# Substitutions in a nanobody designed against an archaeal PadR protein

A helical tyrosine, offering both an aromatic face and a hydroxyl group, stood out in the site beside an arginine-rich stretch of strand and loop. The target was a transcription regulator PadR N-terminal domain-containing protein from unclassified Candidatus Bathyarchaeota, and the binder was a 125-residue nanobody. All structures and effects on binding described here were predicted by computation, and none was measured.

Target sequence: MAEEQLLRSIKLGFSKPLILWLLRSKPRSGYELIKEVMRLTGVKLKPSFIYPFLHSLERGGYLAGRWAERGRRRIKYYHVTEKGERLLQRIREIFKSGFGEVLLSL

Starting nanobody: QVQLVESGGGSVQAGGSLRLSCVASGDIDDVVIFGWFRQAPGKEREGVAALFLYLGEKYYADSVKGRFTVSLDNAKNTVYLQMNSLKPEDTALYYCAADLEPTELGEGPTDYDYWGQGTQVTVSA

Residues were numbered sequentially along each chain, without an antibody numbering scheme. In the starting model, that tyrosine, target Y51, met all three complementarity-determining regions (CDRs) of the binder, through V32 in CDR1, F52 in CDR2 and P102 in CDR3. Acidic CDR3 side chains paired with target R70, R73 and R74.

## 1. P102I

Isoleucine replaced the CDR3 proline that lay against target Y51. The variant scored above the starting design and became the running best. I102 kept the Y51 contact, reached target W67 and K76, and formed a main-chain hydrogen bond with K76. Proline has no amide hydrogen to donate, so its replacement probably let the binder backbone pair with the target strand, although the added packing may also have helped.

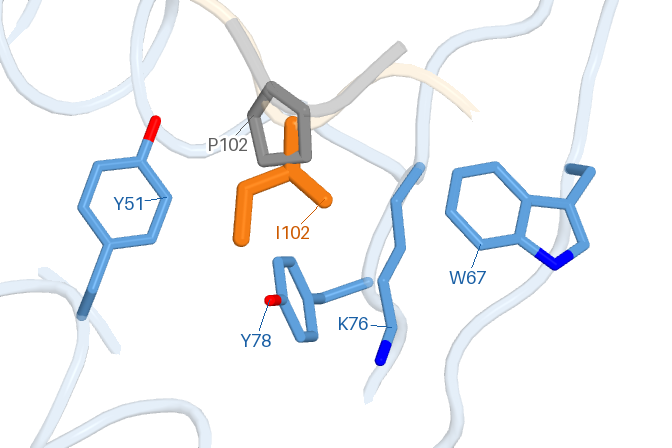
P102I near target Y51, W67, K76 and Y78, with the old side chain in gray, the new one in orange and target residues in blue. The close-ups each come from a single predicted structure, whose polar contacts are dashed; the text follows the consensus of the predictions, so the two can differ.

## 2. D111S/D113S

Two CDR3 aspartates became serines: D111, which grazed target R72 and R73, and D113, which formed a salt bridge with R73. Predicted binding was essentially unchanged, and the pair was not kept. S111 packed against R72 and made a backbone hydrogen bond with it, while S113 only brushed R73. Either the new contacts offset the lost salt bridge or neither mattered much.

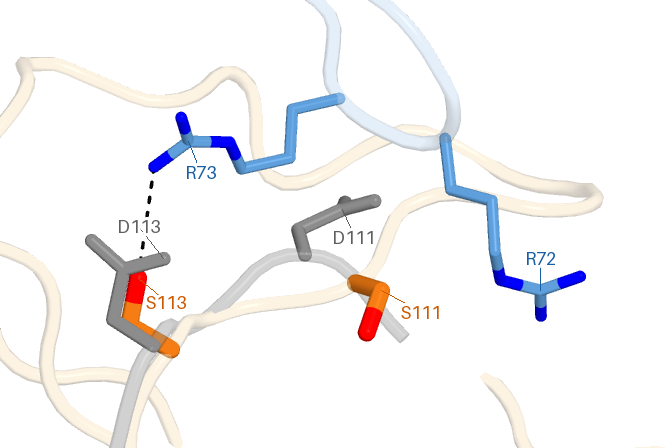
D111S/D113S with target R72 and R73.

## 3. T110D

Binder T110, a CDR3 residue in marginal contact with target R72 and R73, was changed to aspartate. The result was a predicted loss, so threonine stayed. D110 lay against R72 and formed a salt bridge with it, contacts that did not explain the outcome. One possible cost was extra negative charge in an already acidic loop.

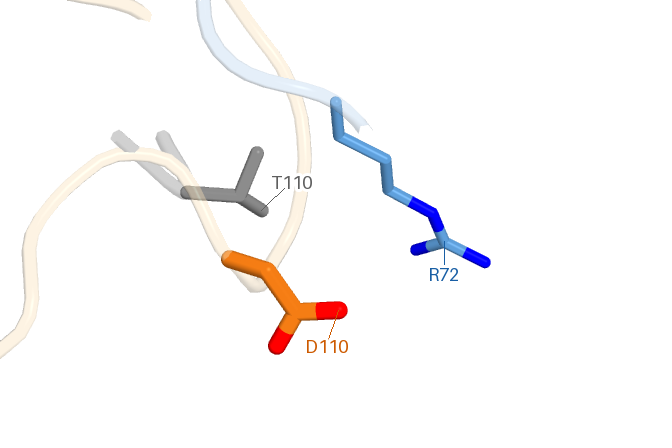
T110D beside target R72.

## 4. L100I

In CDR3, L100 rested on target Y31 and was exchanged for its isomer, isoleucine. The variant scored about level with the running best and was set aside. I100 also rested on Y31, suggesting that this hydrophobic contact tolerated either branching pattern.

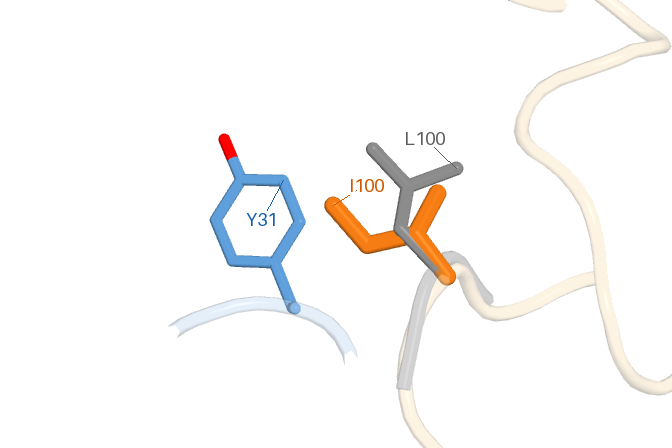
L100I with target Y31.

## 5. Y54L

Leucine was substituted for the CDR2 tyrosine that lay against target P47 and S48. Predicted binding was sharply reduced, and the substitution was discarded. The complex could not be modelled reliably, leaving no new contacts to inspect. A branched, wholly nonpolar side chain may have suited this partly polar helical surface poorly.

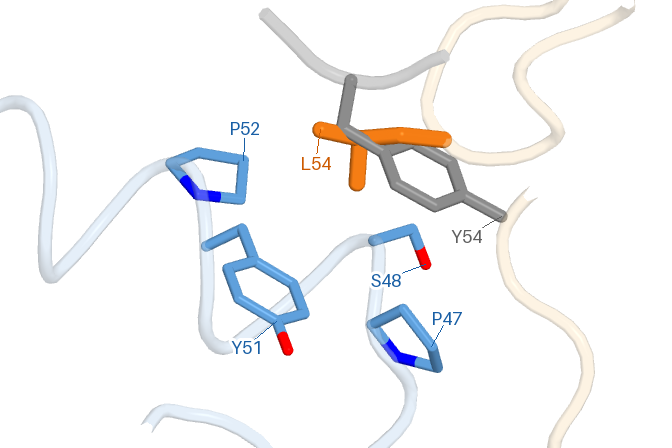
Y54L with target P47, S48, Y51 and P52.

## 6. V32Y

The CDR1 valine nestled against target P47 and Y51 was enlarged to tyrosine. This variant scored far below the running best, and valine was retained. No dependable binding geometry emerged. Crowding was a plausible cause, since an aromatic ring needs much more room than valine.

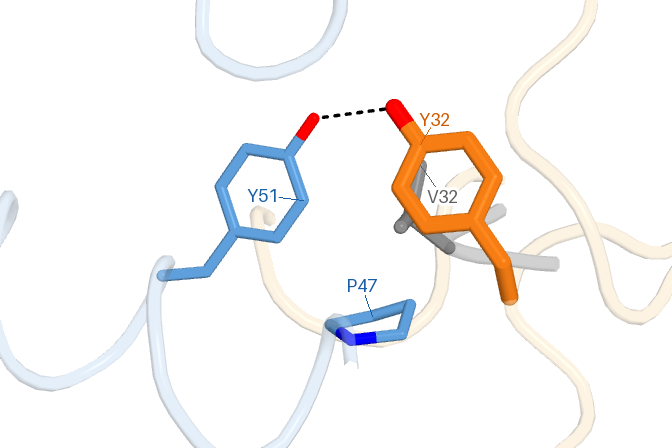
V32Y near target P47 and Y51.

## 7. L55V

Binder L55 in CDR2, which contacted target H55, was shortened to valine. Little change in affinity was predicted, and the running best stood. V55 still reached H55, so the full length of leucine appeared unnecessary.

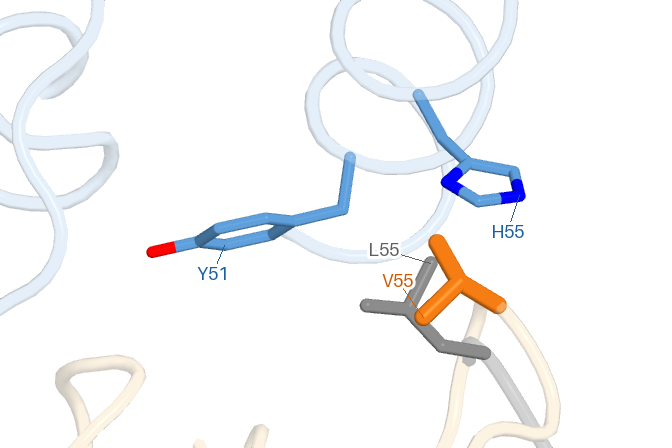
L55V with target Y51 and H55.

## 8. E101D/E104Q

Two CDR3 glutamates were changed together, E101 to aspartate and E104 to glutamine. E101 had hydrogen-bonded to target S29, packed against Y31 and I75, and paired with R70. E104 had contacted target W67 and held R74 through packing, a salt bridge and a main-chain hydrogen bond. Predicted binding was about the same, and both glutamates stayed.

D101 lost the R70 salt bridge but kept the other contacts and added hydrogen bonds to target Y51 and the Y31 backbone. Q104 preserved the packing and backbone pairing, with a hydrogen bond to R74 in place of the salt bridge. Hydrogen bonds may have compensated for the lost charge pairs, though the substitutions were not assessed separately.

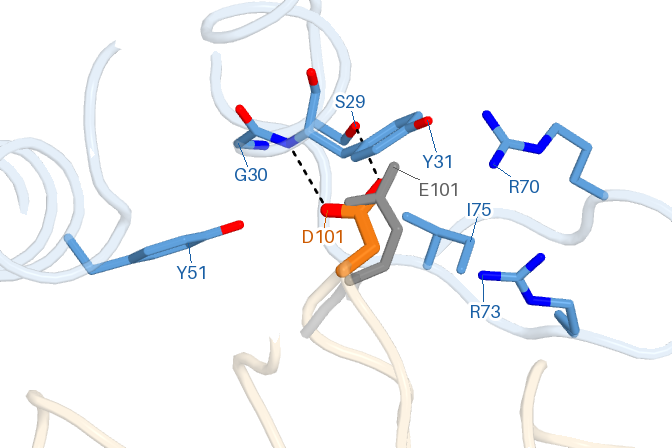
E101D among target S29, G30, Y31, Y51, R70, R73 and I75.

## 9. T103V

In CDR3, T103 leaned on target R73 and was replaced by valine, exchanging a hydroxyl for a methyl group. The substitution was expected to enhance affinity and joined P102I in the running best. V103 made only glancing contacts with target W67, R73, R74 and I75, which did not account for the gain. Valine may have favored an extended backbone between binder residues 102 and 104, both paired with the target strand, or cost less to remove from water.

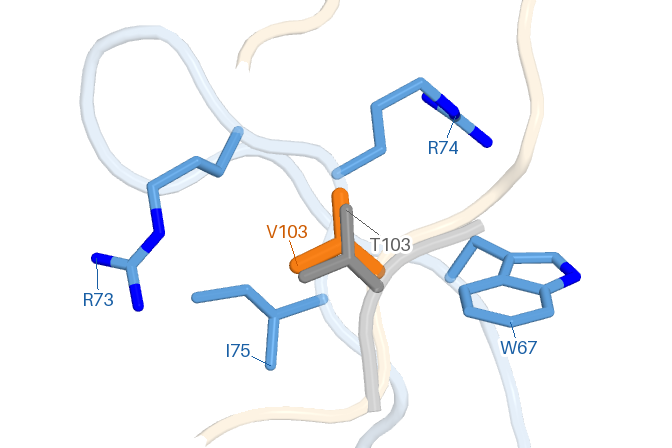
T103V with target W67, R73, R74 and I75.

## 10. T110D

Aspartate was introduced at CDR3 position 110 again, now in the P102I/T103V background, where threonine only skimmed target R72. Predicted binding was reduced, and the variant was dropped. D110 touched target R72 and R73 lightly, without a salt bridge, and binder E104 lost a hydrogen bond to target W67. Losses both with and without the salt bridge suggested a cost within the binder loop itself.

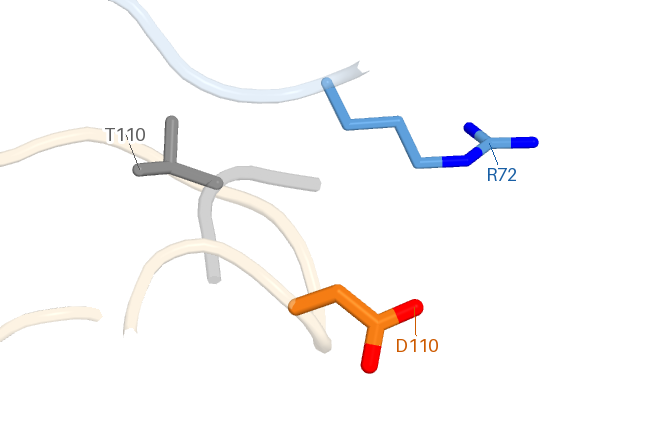
T110D near target R72, with the old binder superimposed on the new pose.

## 11. L55I

Isoleucine took the place of the CDR2 leucine lying against target H55. The variant scored on a par with the running best and was not adopted. I55 contacted target Y51 as well as H55, but extra packing from this position apparently added little.

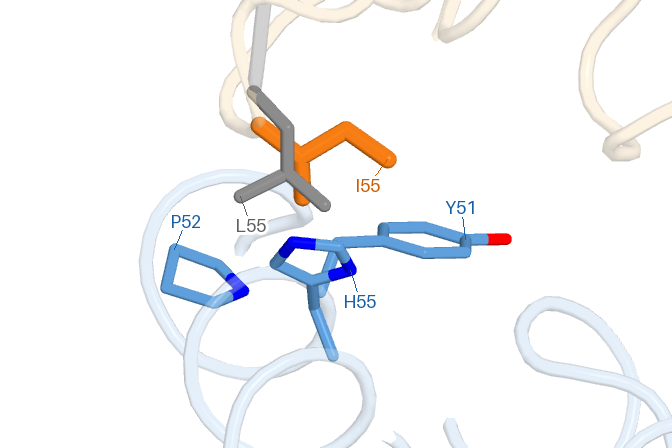
L55I with target Y51, P52 and H55.

## 12. I28V

Binder I28, a CDR1 residue with no persistent target contact, was trimmed to valine. Predicted binding was unchanged, so isoleucine remained. V28 also stayed clear of the target, which probably explained the lack of effect.

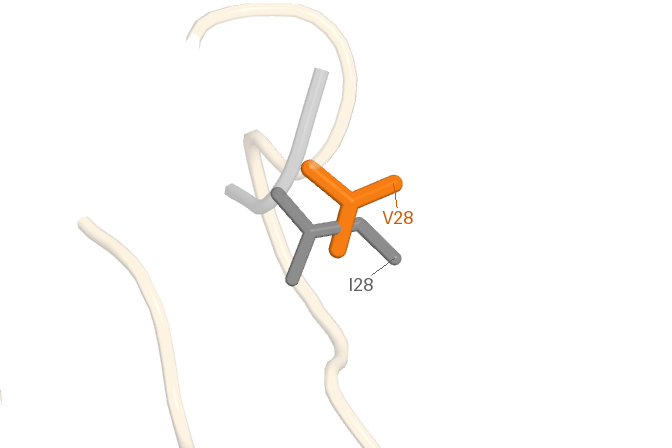
I28V, with no target residue near enough to be drawn.

## 13. D113W

Tryptophan replaced the CDR3 aspartate at position 113, which formed a salt bridge with target R73. Neither a clear gain nor a clear loss was predicted, and the running best was kept. W113 gave up the salt bridge and settled against target Y31, while binder P109 gained contact with target R72. Together with the earlier serine variant, this suggested that the charge pair was replaceable, at least when other contacts formed.

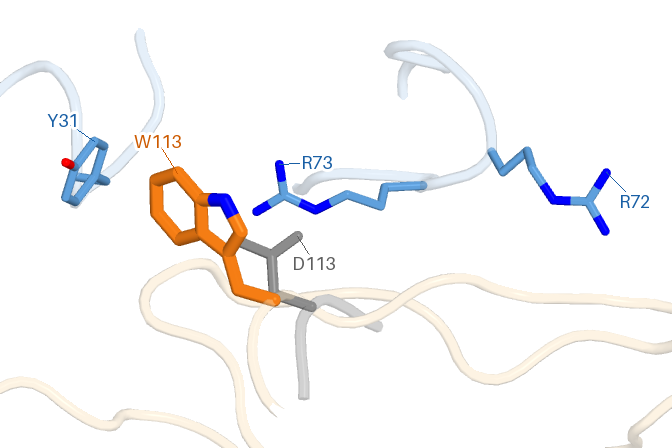
D113W with target Y31, R72 and R73.

## 14. Y54N

The CDR2 tyrosine contacting target P47 and S48 was changed to asparagine. The variant scored about the same as the running best and was not carried forward. N54 maintained both contacts, so an aromatic ring appeared dispensable. Tyrosine and asparagine each have a planar group and a polar end, which leucine lacks, and either feature might have mattered here.

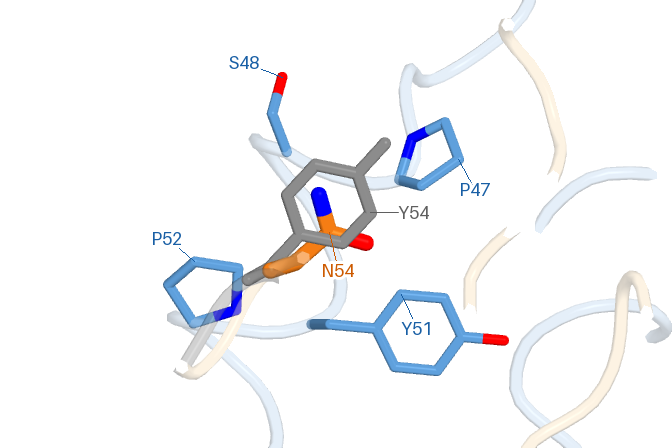
Y54N near target P47, S48, Y51 and P52.

## 15. E57V

Binder E57 in CDR2, which paired with target R59, became valine. Predicted affinity held steady, and glutamate was retained. V57 had no lasting target contact, while binder D99 gained packing against target R73. The lost salt bridge was probably worth little, as is common for charge pairs exposed to water.

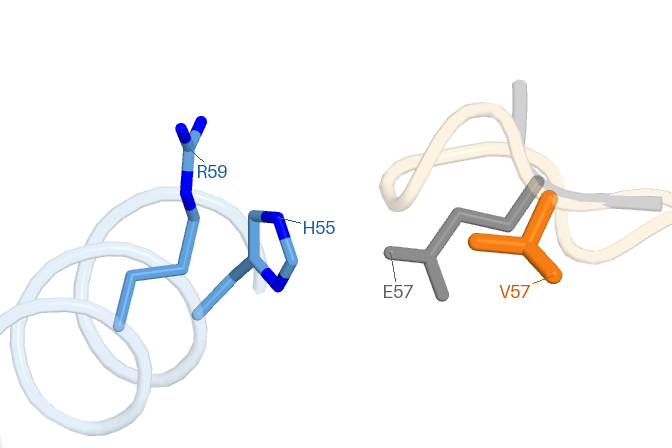
E57V with target H55 and R59.

## 16. L55S/I102E

Serine replaced L55 in CDR2, which lay against target H55, and glutamate replaced I102 in CDR3, which contacted target Y51, W67 and K76 and paired with the K76 backbone. Predicted binding was improved, making this variant the running best.

S55 scarcely reached H55. E102 lost the W67 contact but kept the Y51 and K76 packing and the backbone bond, and added hydrogen bonds to target H55 and Y78. Elsewhere, binder D99 gained packing against target R73, while hydrogen bonds from binder E101 to the target Y31 backbone and from binder E104 to target W67 disappeared. Glutamate plausibly packed through its methylene groups while its carboxylate found polar partners, and the smaller serine may have left it room near H55. Neither substitution was tried alone, so the gain could not be assigned to one.

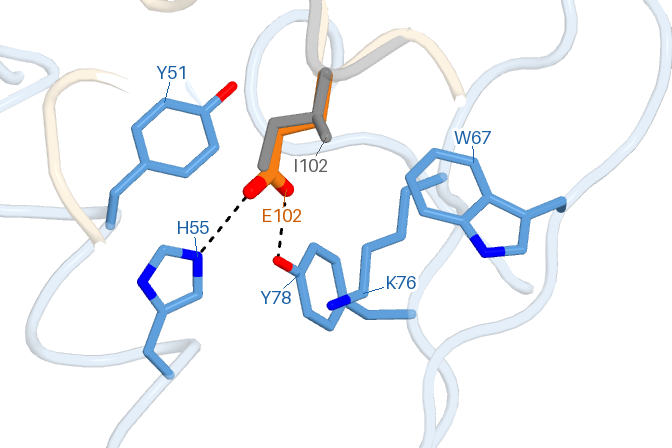
I102E among target Y51, H55, W67, K76 and Y78.

## The resulting design and the target's preferences

The best design overall carried L55S/P102E/T103V relative to the starting nanobody. It scored far above that starting point, and its interface was modelled with confidence.

Final nanobody: QVQLVESGGGSVQAGGSLRLSCVASGDIDDVVIFGWFRQAPGKEREGVAALFLYSGEKYYADSVKGRFTVSLDNAKNTVYLQMNSLKPEDTALYYCAADLEEVELGEGPTDYDYWGQGTQVTVSA

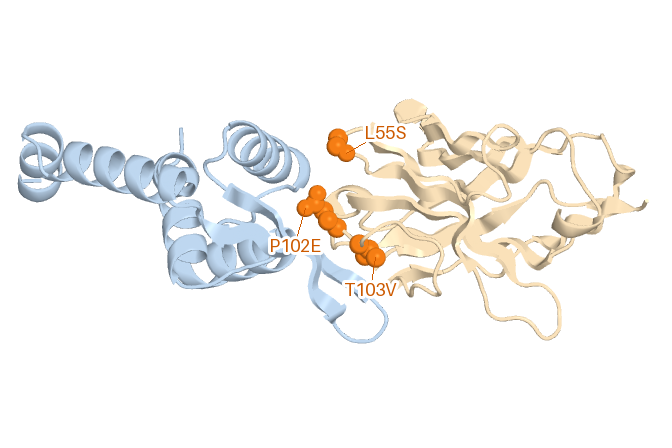
The whole final complex, with the target in pale blue, the binder in pale orange and the side chains that differ from the start as orange spheres.

The predictions favored a CDR3 that ran along the target strand, with the backbones of binder residues 102 and 104 bonded to target K76 and R74. At position 102 they preferred a free backbone amide and a side chain able to pack against target Y51 and K76. The best combination placed glutamate there, reaching target H55 and Y78, with serine at binder position 55 and valine at 103. Binder D30, D99, E101, E104 and D113 matched the target's basic residues, although the salt bridges of the last three could be traded for other contacts.

On the helical side of the site, the predictions favored a compact valine at binder position 32 and accepted tyrosine or asparagine at 54 and leucine or isoleucine at 100. Valine at 28 or 57, and aliphatic exchanges at 55, made little difference. They argued against proline at 102, aspartate at 110 despite the nearby target arginines and, most strongly, tyrosine at 32 or leucine at 54.